Engineer: The target is a bacterial four helix bundle protein: MHNLRKLDVYAKELEVVGEVYKLTKGFPKEELFGLTSQLRRAVTSVVLNIAEGSGCGSDKEFLKFLSCALRSKHEVTACLGIALKLGYTNKETIKKLESNLEEISSMIIGLGRSLRKKV

The starting nanobody, numbered sequentially along its chain, is: QVQLQESGGGLVQAGGSLRLSCAASGSISGNYLMTWYRQAPGKQREWVATMSINGVTEYASSVEGRFTLSRDNAKNTVYLQMNSLKPEDTAVYYCNLRKRLREYWGQGTQVTVSS

Computed backbone of the complex, before any changes:
Amino acid sequence: MHNLRKLDVYAKELEVVGEVYKLTKGFPKEELFGLTSQLRRAVTSVVLNIAEGSGCGSDKEFLKFLSCALRSKHEVTACLGIALKLGYTNKETIKKLESNLEEISSMIIGLGRSLRKKV
Amino acid sequence: QVQLQESGGGLVQAGGSLRLSCAASGSISGNYLMTWYRQAPGKQREWVATMSINGVTEYASSVEGRFTLSRDNAKNTVYLQMNSLKPEDTAVYYCNLRKRLREYWGQGTQVTVSS
């Protein structure tokens, strides 16, 4: 049960990483080391925190990595807001990406709640 | 100042094809988002497709696989190739150009698909 939920959110976040890399290919080249880099780093940090936390031997450590993953997801959301404001994308183009990010947030929160009940 | 002119609309039978053009004139760099929207009578404007600043394309699910964007940078023109047209594709099609905080709209071109 634990490993299955972990695998589902990990696989879902990998899909989101691909979507962000495709989206950011459309950003202006002058953003390569700016918003593009920040957004790509934030979205990969979500998946890396989930993976690293899943490898910990304790639920308390896993919870810490899930918290970091959630904070990184908020950074992704903020970067998307900046991209919208600057005219690099539009709401229609990122609609599915935003929906997937919220689903991942719900998965992270639910997993954290389950882990806290065992501690 | 930027001016947008759509062309290529018209009447076509279901299953047919049309190619819409959106030509941008005036002083413009190549750093802009170009988007097609459509609006049927009595309905809200619907997003159709977007071409990003670097030419990456995204499509609404209702048109994906049937519509294709392309760009001629020398002419500052974006094309929407519409294949396998359906009566529900009937609408006024508008092109939209967004560059940073500025947004420009064309006047629209009518596409009518008869059954």

Analyst: All structures and binding effects discussed here are computed, not measured.

Engineer: The binder's Leu33, in CDR1, rests against target Tyr88 and Thr89. Does the p.Leu33Ser variant bind less well than the starting design, our template?

Analyst: Yes, it is predicted to bind far less well, with no reliable bound pose. Serine is small and polar, so it probably cannot replace leucine's nonpolar packing against this target loop.

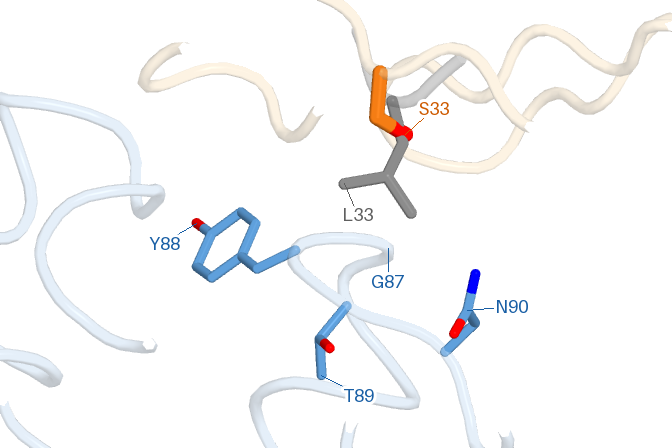
p.Leu33Ser laid onto the template's pose near target Tyr88 and Thr89, with the old side chain gray, the new one orange and target residues blue. In every panel, a dashed line is a polar contact in that particular model; the text counts only contacts that most of the models share.

Engineer: What happens to binding with p.Leu33Trp + p.Ser52Gly? Besides Leu33, this changes CDR2's Ser52, which lies against target Gly26.

Analyst: Predicted binding gets much weaker, and no convincing complex emerges. Tryptophan may crowd the loop, while glycine gives up the side chain touching Gly26. Either could be responsible.

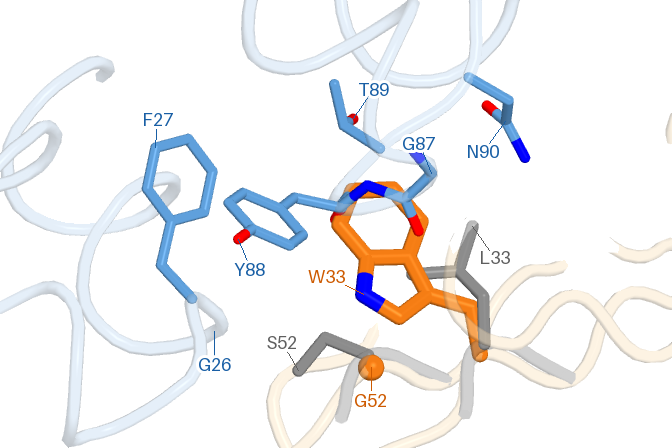
p.Leu33Trp + p.Ser52Gly laid onto the template's pose, with target Gly26 and Gly87 to Asn90.

Engineer: Arg100 in CDR3 only grazes target Lys85, Leu86 and Gly87. Is p.Arg100Lys something I'd regret ordering?

Analyst: No, it improves predicted binding and becomes the template. Lysine keeps the positive charge and grazes the same residues, while binder Asn31 gains a hydrogen bond to target Glu30. The benefit may be indirect, since the local contacts don't explain it.

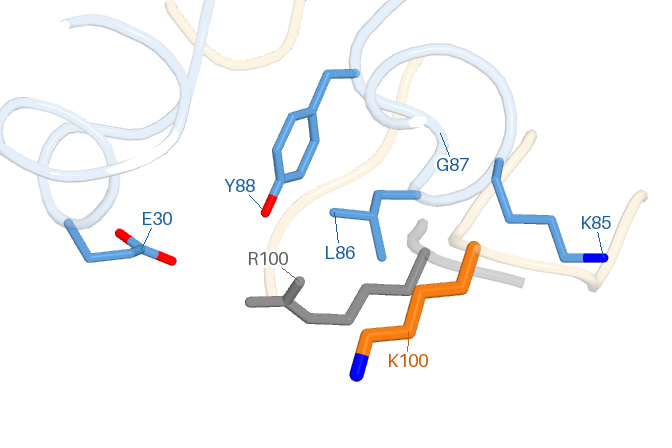
p.Arg100Lys with target Glu30, Lys85, Leu86 and Gly87.

Engineer: Evaluate p.Asn54Gly + p.Lys99Arg against the template. CDR2's Asn54 hydrogen-bonds to the backbone of target Lys25 and Phe27 and touches Gly26; CDR3's Lys99 has no lasting contact.

Analyst: It probably outperforms the template in the prediction, so both mutations carry forward. Gly54 makes a backbone-to-backbone hydrogen bond with target Gly26, and Arg99 has no stable partner here. Binder Val56 picks up target Lys22, while the Asn31 bond disappears. Glycine may let the backbones fit closely, though its share isn't isolated.

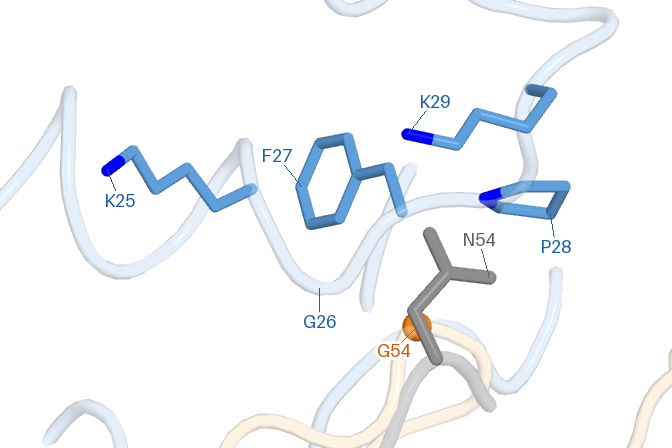
p.Asn54Gly beside target Lys25, Gly26 and Phe27.

Engineer: Would p.Ser52Ala + p.Thr57Met hurt the binder's grip? In CDR2, Ser52 sits against target Gly26 and Thr57 brushes target Lys22.

Analyst: Yes, it would weaken predicted binding sharply, leaving no dependable pose. Alanine removes a hydroxyl that could bond to the target backbone, and methionine might unsettle CDR2. Their effects can't be separated.

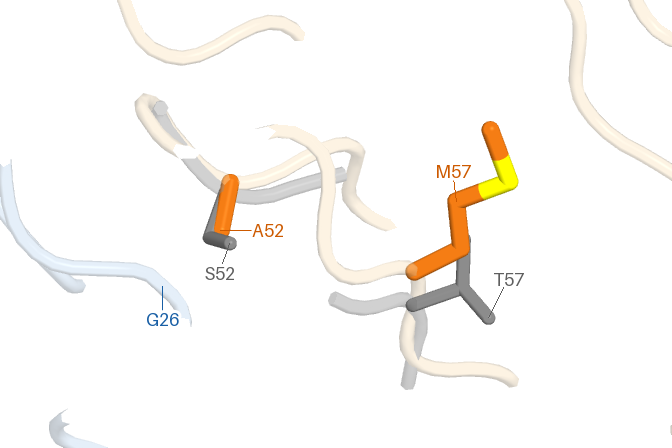
p.Ser52Ala + p.Thr57Met with target Gly26.

Engineer: Leu33 now contacts target Thr89 and Asn90, and CDR3's Leu101 leans on target Lys85. Does p.Leu33Arg + p.Leu101Phe bind less well than the template?

Analyst: Yes, far less well by prediction, with no credible docking. Arginine puts a long, charged chain into a packing site, a plausible cause, although the bulkier Phe101 could contribute.

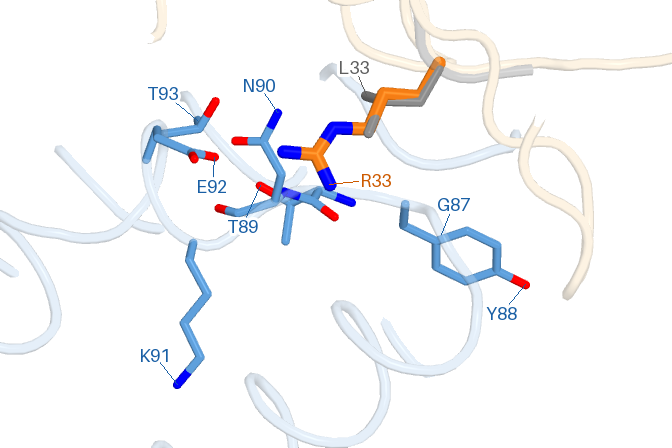
p.Leu33Arg laid onto the template's pose beside target Gly87 to Thr93.

Engineer: CDR2's Glu58 forms a salt bridge with target Lys22 and touches Thr93. Lys100 now hydrogen-bonds to target Leu86, backbone to backbone. What happens with p.Glu58Asn + p.Lys100Gly?

Analyst: Predicted binding improves, and this is the new template. Asn58 keeps the Thr93 contact without the salt bridge, Gly100 keeps the backbone bond, and binder Leu33 gains target Gly87. The salt bridge seems dispensable, and a backbone bond needs no side chain. Which mutation brings the gain is unclear.

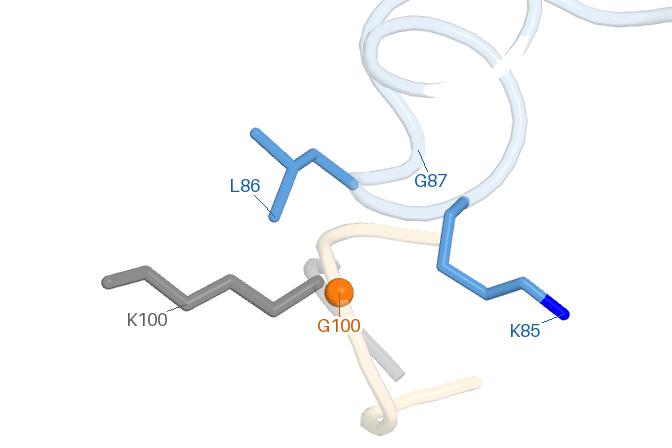
p.Lys100Gly next to target Lys85, Leu86 and Gly87.

Engineer: Leu33 now lies along target Gly87, Tyr88, Thr89 and Asn90. Would I regret ordering p.Leu33Phe?

Analyst: Probably; computed binding gets much worse. Phe33 still touches Tyr88 to Asn90, and binder Leu101 gains target Lys85, but binder Val56 and Asn58 lose target Lys22 and Thr93, respectively. The rigid ring may shift the binder, suggesting that this site needs the right shape as well as hydrophobicity.

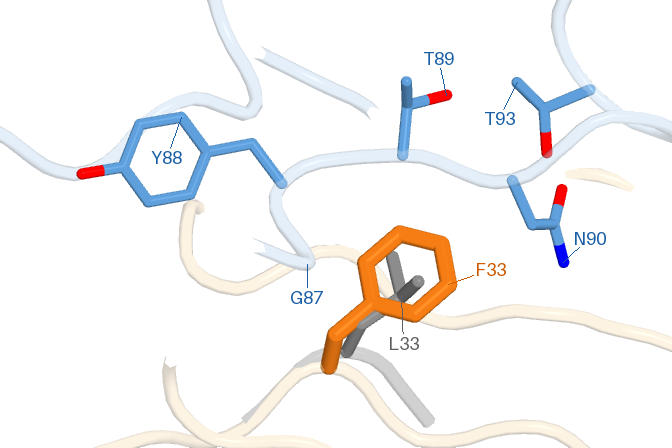
p.Leu33Phe with target Gly87 to Asn90 and Thr93.

Engineer: CDR3's Arg98 hydrogen-bonds to the backbone of target Leu84. How does p.Arg98Tyr compare with the template?

Analyst: It probably underperforms it in the model. Tyr98 settles against target Gly87 without that bond, and binder Gly100 loses its bond to target Leu86. Arginine's long, flexible reach may help hold CDR3 against the end of this helix.

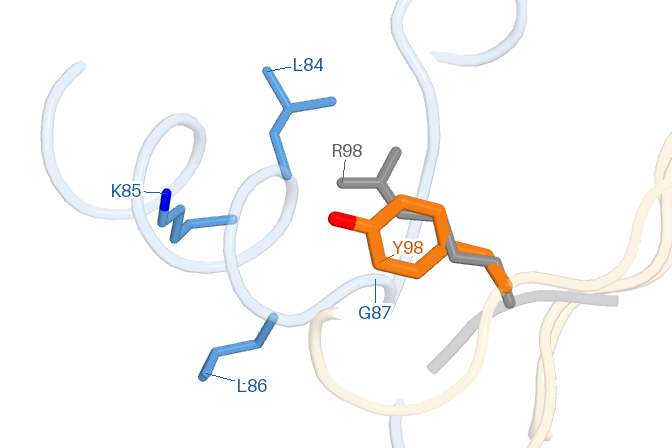
p.Arg98Tyr near target Leu84 to Gly87.

Engineer: Would p.Leu33Ala + p.Gly100Asp hurt the grip? Leu33 covers target Gly87 to Asn90, and Gly100 has its backbone bond to target Leu86.

Analyst: Yes, the predicted loss is large, and the binder finds no settled position. Alanine probably leaves a gap where leucine packs. Aspartate could also sit poorly near the backbone carbonyls at the helix end.

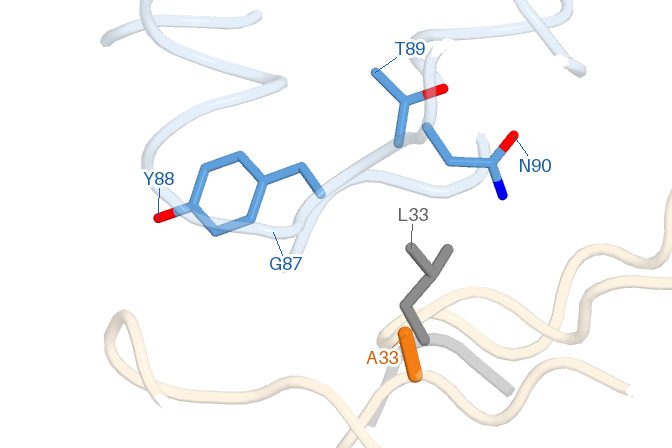
p.Leu33Ala with target Gly87 to Asn90.

Engineer: In this template, Arg99 forms a salt bridge with target Glu30, and Leu33 has the same loop contacts. Does p.Leu33Gln + p.Arg99His bind less well?

Analyst: Yes, modelled binding is far weaker, with no trustworthy pose. Glutamine is near leucine's size but polar, and histidine is shorter than arginine and mostly uncharged. Both packing and charge pairing may suffer.

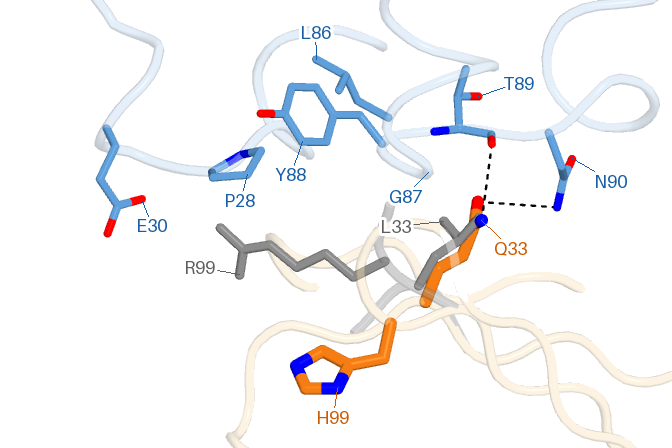
p.Leu33Gln + p.Arg99His with target Glu30 and Gly87 to Asn90.

Engineer: CDR2's Thr50 hydrogen-bonds to target Asn90, and Arg99 pairs with target Glu30. What happens if we go with p.Thr50Leu + p.Arg99Lys?

Analyst: Binding gets much weaker in the prediction. Leu50 touches Asn90 but cannot hydrogen-bond through its side chain, and Lys99 has no lasting contact. Binder Thr35 also loses its bond to Asn90, and Val56 leaves target Lys22. Earlier templates tolerate Lys99, so I suspect leucine, which may strand Asn90's amide without a polar partner.

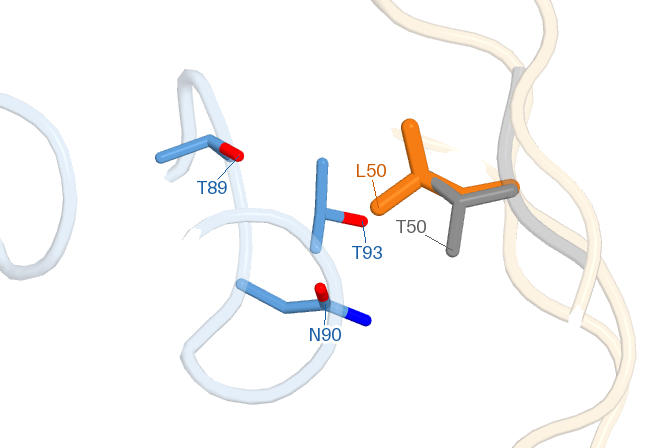
p.Thr50Leu beside target Thr89, Asn90 and Thr93.

Engineer: Ser52 now hydrogen-bonds to the backbone of target Gly26 as well as touching it, and Leu33 still lines target Gly87 to Asn90. Is p.Leu33Pro + p.Ser52Gly an order I'd regret?

Analyst: Probably; expected binding drops steeply, and no bound arrangement is convincing. Proline may distort the CDR1 backbone, and glycine lacks serine's hydroxyl. The blame can't be divided.

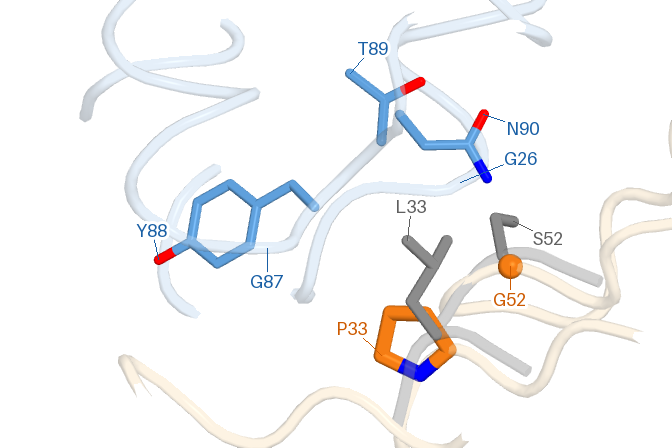
p.Leu33Pro + p.Ser52Gly laid onto the template's pose, with target Gly26 and Gly87 to Asn90.

Engineer: Evaluate p.Thr35Val + p.Asn58Phe. CDR1's Thr35 hydrogen-bonds to target Asn90, and Asn58 rests on target Thr93.

Analyst: It is predicted to outperform the template and takes its place. Val35 only skims Asn90, while Phe58 spans target Lys22, Leu23 and Thr93. Binder Trp47 gains packing on Thr93, Thr50 hydrogen-bonds to it, and Thr57's backbone bonds to Lys22, although Leu33 loses target Gly87. The ring plausibly covers a nonpolar patch between two helices, but valine may share the credit.

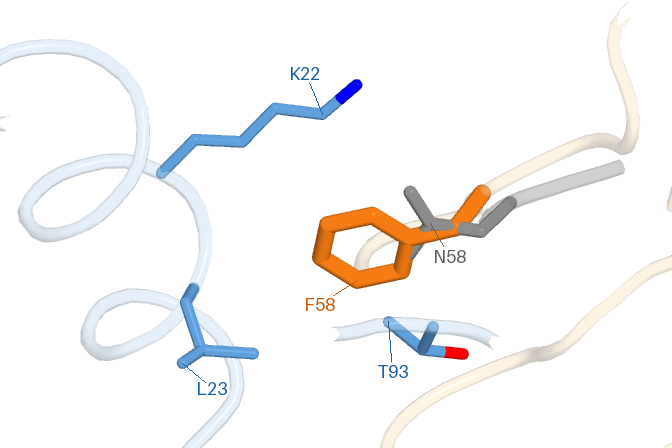
p.Asn58Phe with target Lys22, Leu23 and Thr93.

Engineer: Would p.Phe58Ser + p.Arg98Lys hurt the grip? Phe58 covers that patch, while Arg98 now barely reaches target Gly87.

Analyst: Yes, it would weaken predicted binding. Ser58 hydrogen-bonds to target Thr93 but leaves Lys22 and Leu23, and binder Thr57 loses its bond to Lys22. Binder Lys98 and Leu33 pack against target Gly87, and Arg99 against target Pro28. These gains apparently don't repay the lost ring, though Lys98 may have its own cost.

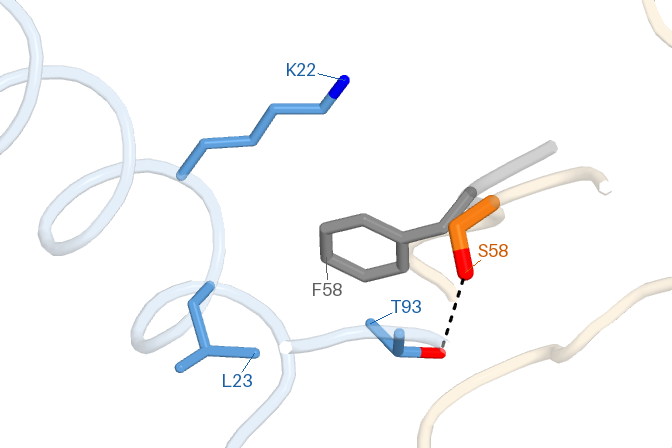
p.Phe58Ser with target Lys22, Leu23 and Thr93.

Engineer: Gly54 has its backbone bond to target Gly26, and Phe58 contacts target Lys22, Leu23 and Thr93. Does p.Gly54Ser + p.Phe58Leu bind less well than the template?

Analyst: Yes, far less well in the calculation, with no reliable pose. Serine may disturb the close backbone fit, and leucine may cover the patch poorly. Yet earlier templates manage with Asn54 and without Phe58, so the size of the loss is unexplained.

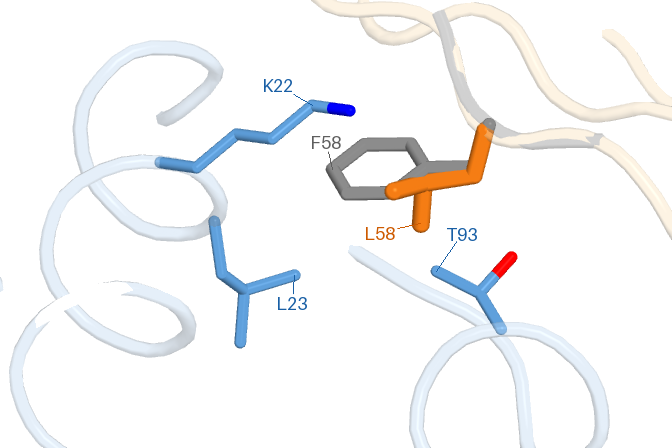
p.Phe58Leu laid onto the template's pose near target Lys22, Leu23 and Thr93.

Engineer: CDR2's Ile53 nestles against target Pro28 and Tyr88. What happens with p.Ile53Met?

Analyst: Predicted binding gets much weaker. Met53 leaves both and merely brushes target Gly26. Hydrogen bonds also vanish from binder Thr50, Ser52 and Gly100 to target Asn90, Gly26 and Leu86, respectively. Branched isoleucine probably wedges between the two target loops and steadies the interface in a way flexible methionine cannot.

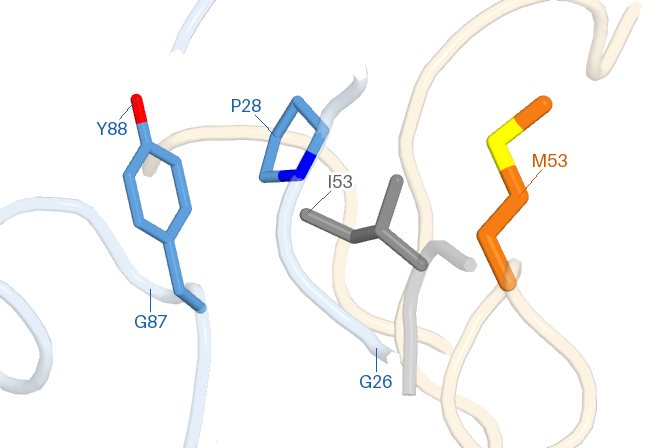
p.Ile53Met with target Gly26, Pro28, Gly87 and Tyr88.

Engineer: Which design comes out best overall?

Analyst: The one carrying p.Thr35Val + p.Asn54Gly + p.Glu58Phe + p.Lys99Arg + p.Arg100Gly relative to the start. It is predicted to bind far better than the starting design, with a confidently modelled interface. Its sequence is: QVQLQESGGGLVQAGGSLRLSCAASGSISGNYLMVWYRQAPGKQREWVATMSIGGVTFYASSVEGRFTLSRDNAKNTVYLQMNSLKPEDTAVYYCNLRRGLREYWGQGTQVTVSS

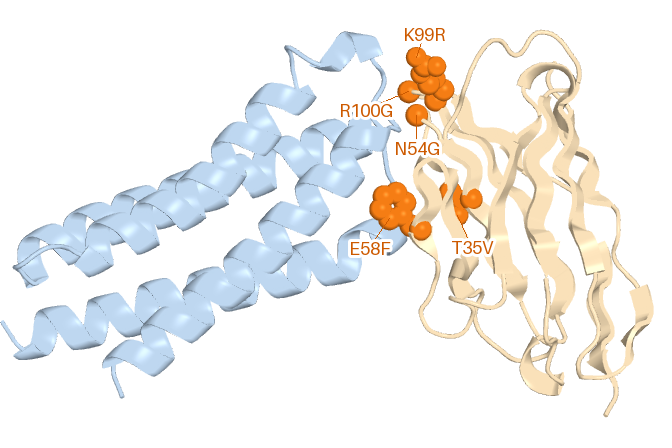
The final complex, with the target pale blue, the binder pale orange and side chains that differ from the start as orange spheres.

Engineer: So what does this target want from a binder?

Analyst: The predictions favor branched, nonpolar side chains against its loops: binder Leu33 at target Thr89, and Ile53 against target Pro28 and Tyr88. They also favor an aromatic ring at binder position 58 over target Lys22, Leu23 and Thr93, with Trp47 packing on target Glu92 and Thr93, and Val56 on target Lys22, Lys25 and Gly26.

Small hydroxyl side chains suit the polar sites, with binder Thr50 bonding to target Asn90 and Thr93, and Ser52 to target Gly26's backbone. Glycine serves at binder positions 54 and 100, where the backbone bonds to target Gly26 and Leu86. Several of these preferences rest on paired mutations and are less certain.

The predictions argue against replacing binder Leu33, whether with something smaller, polar or aromatic, and against methionine at 53 or tyrosine at 98. More tentatively, they discourage removing the hydroxyls at 50 and 52 or shrinking Phe58.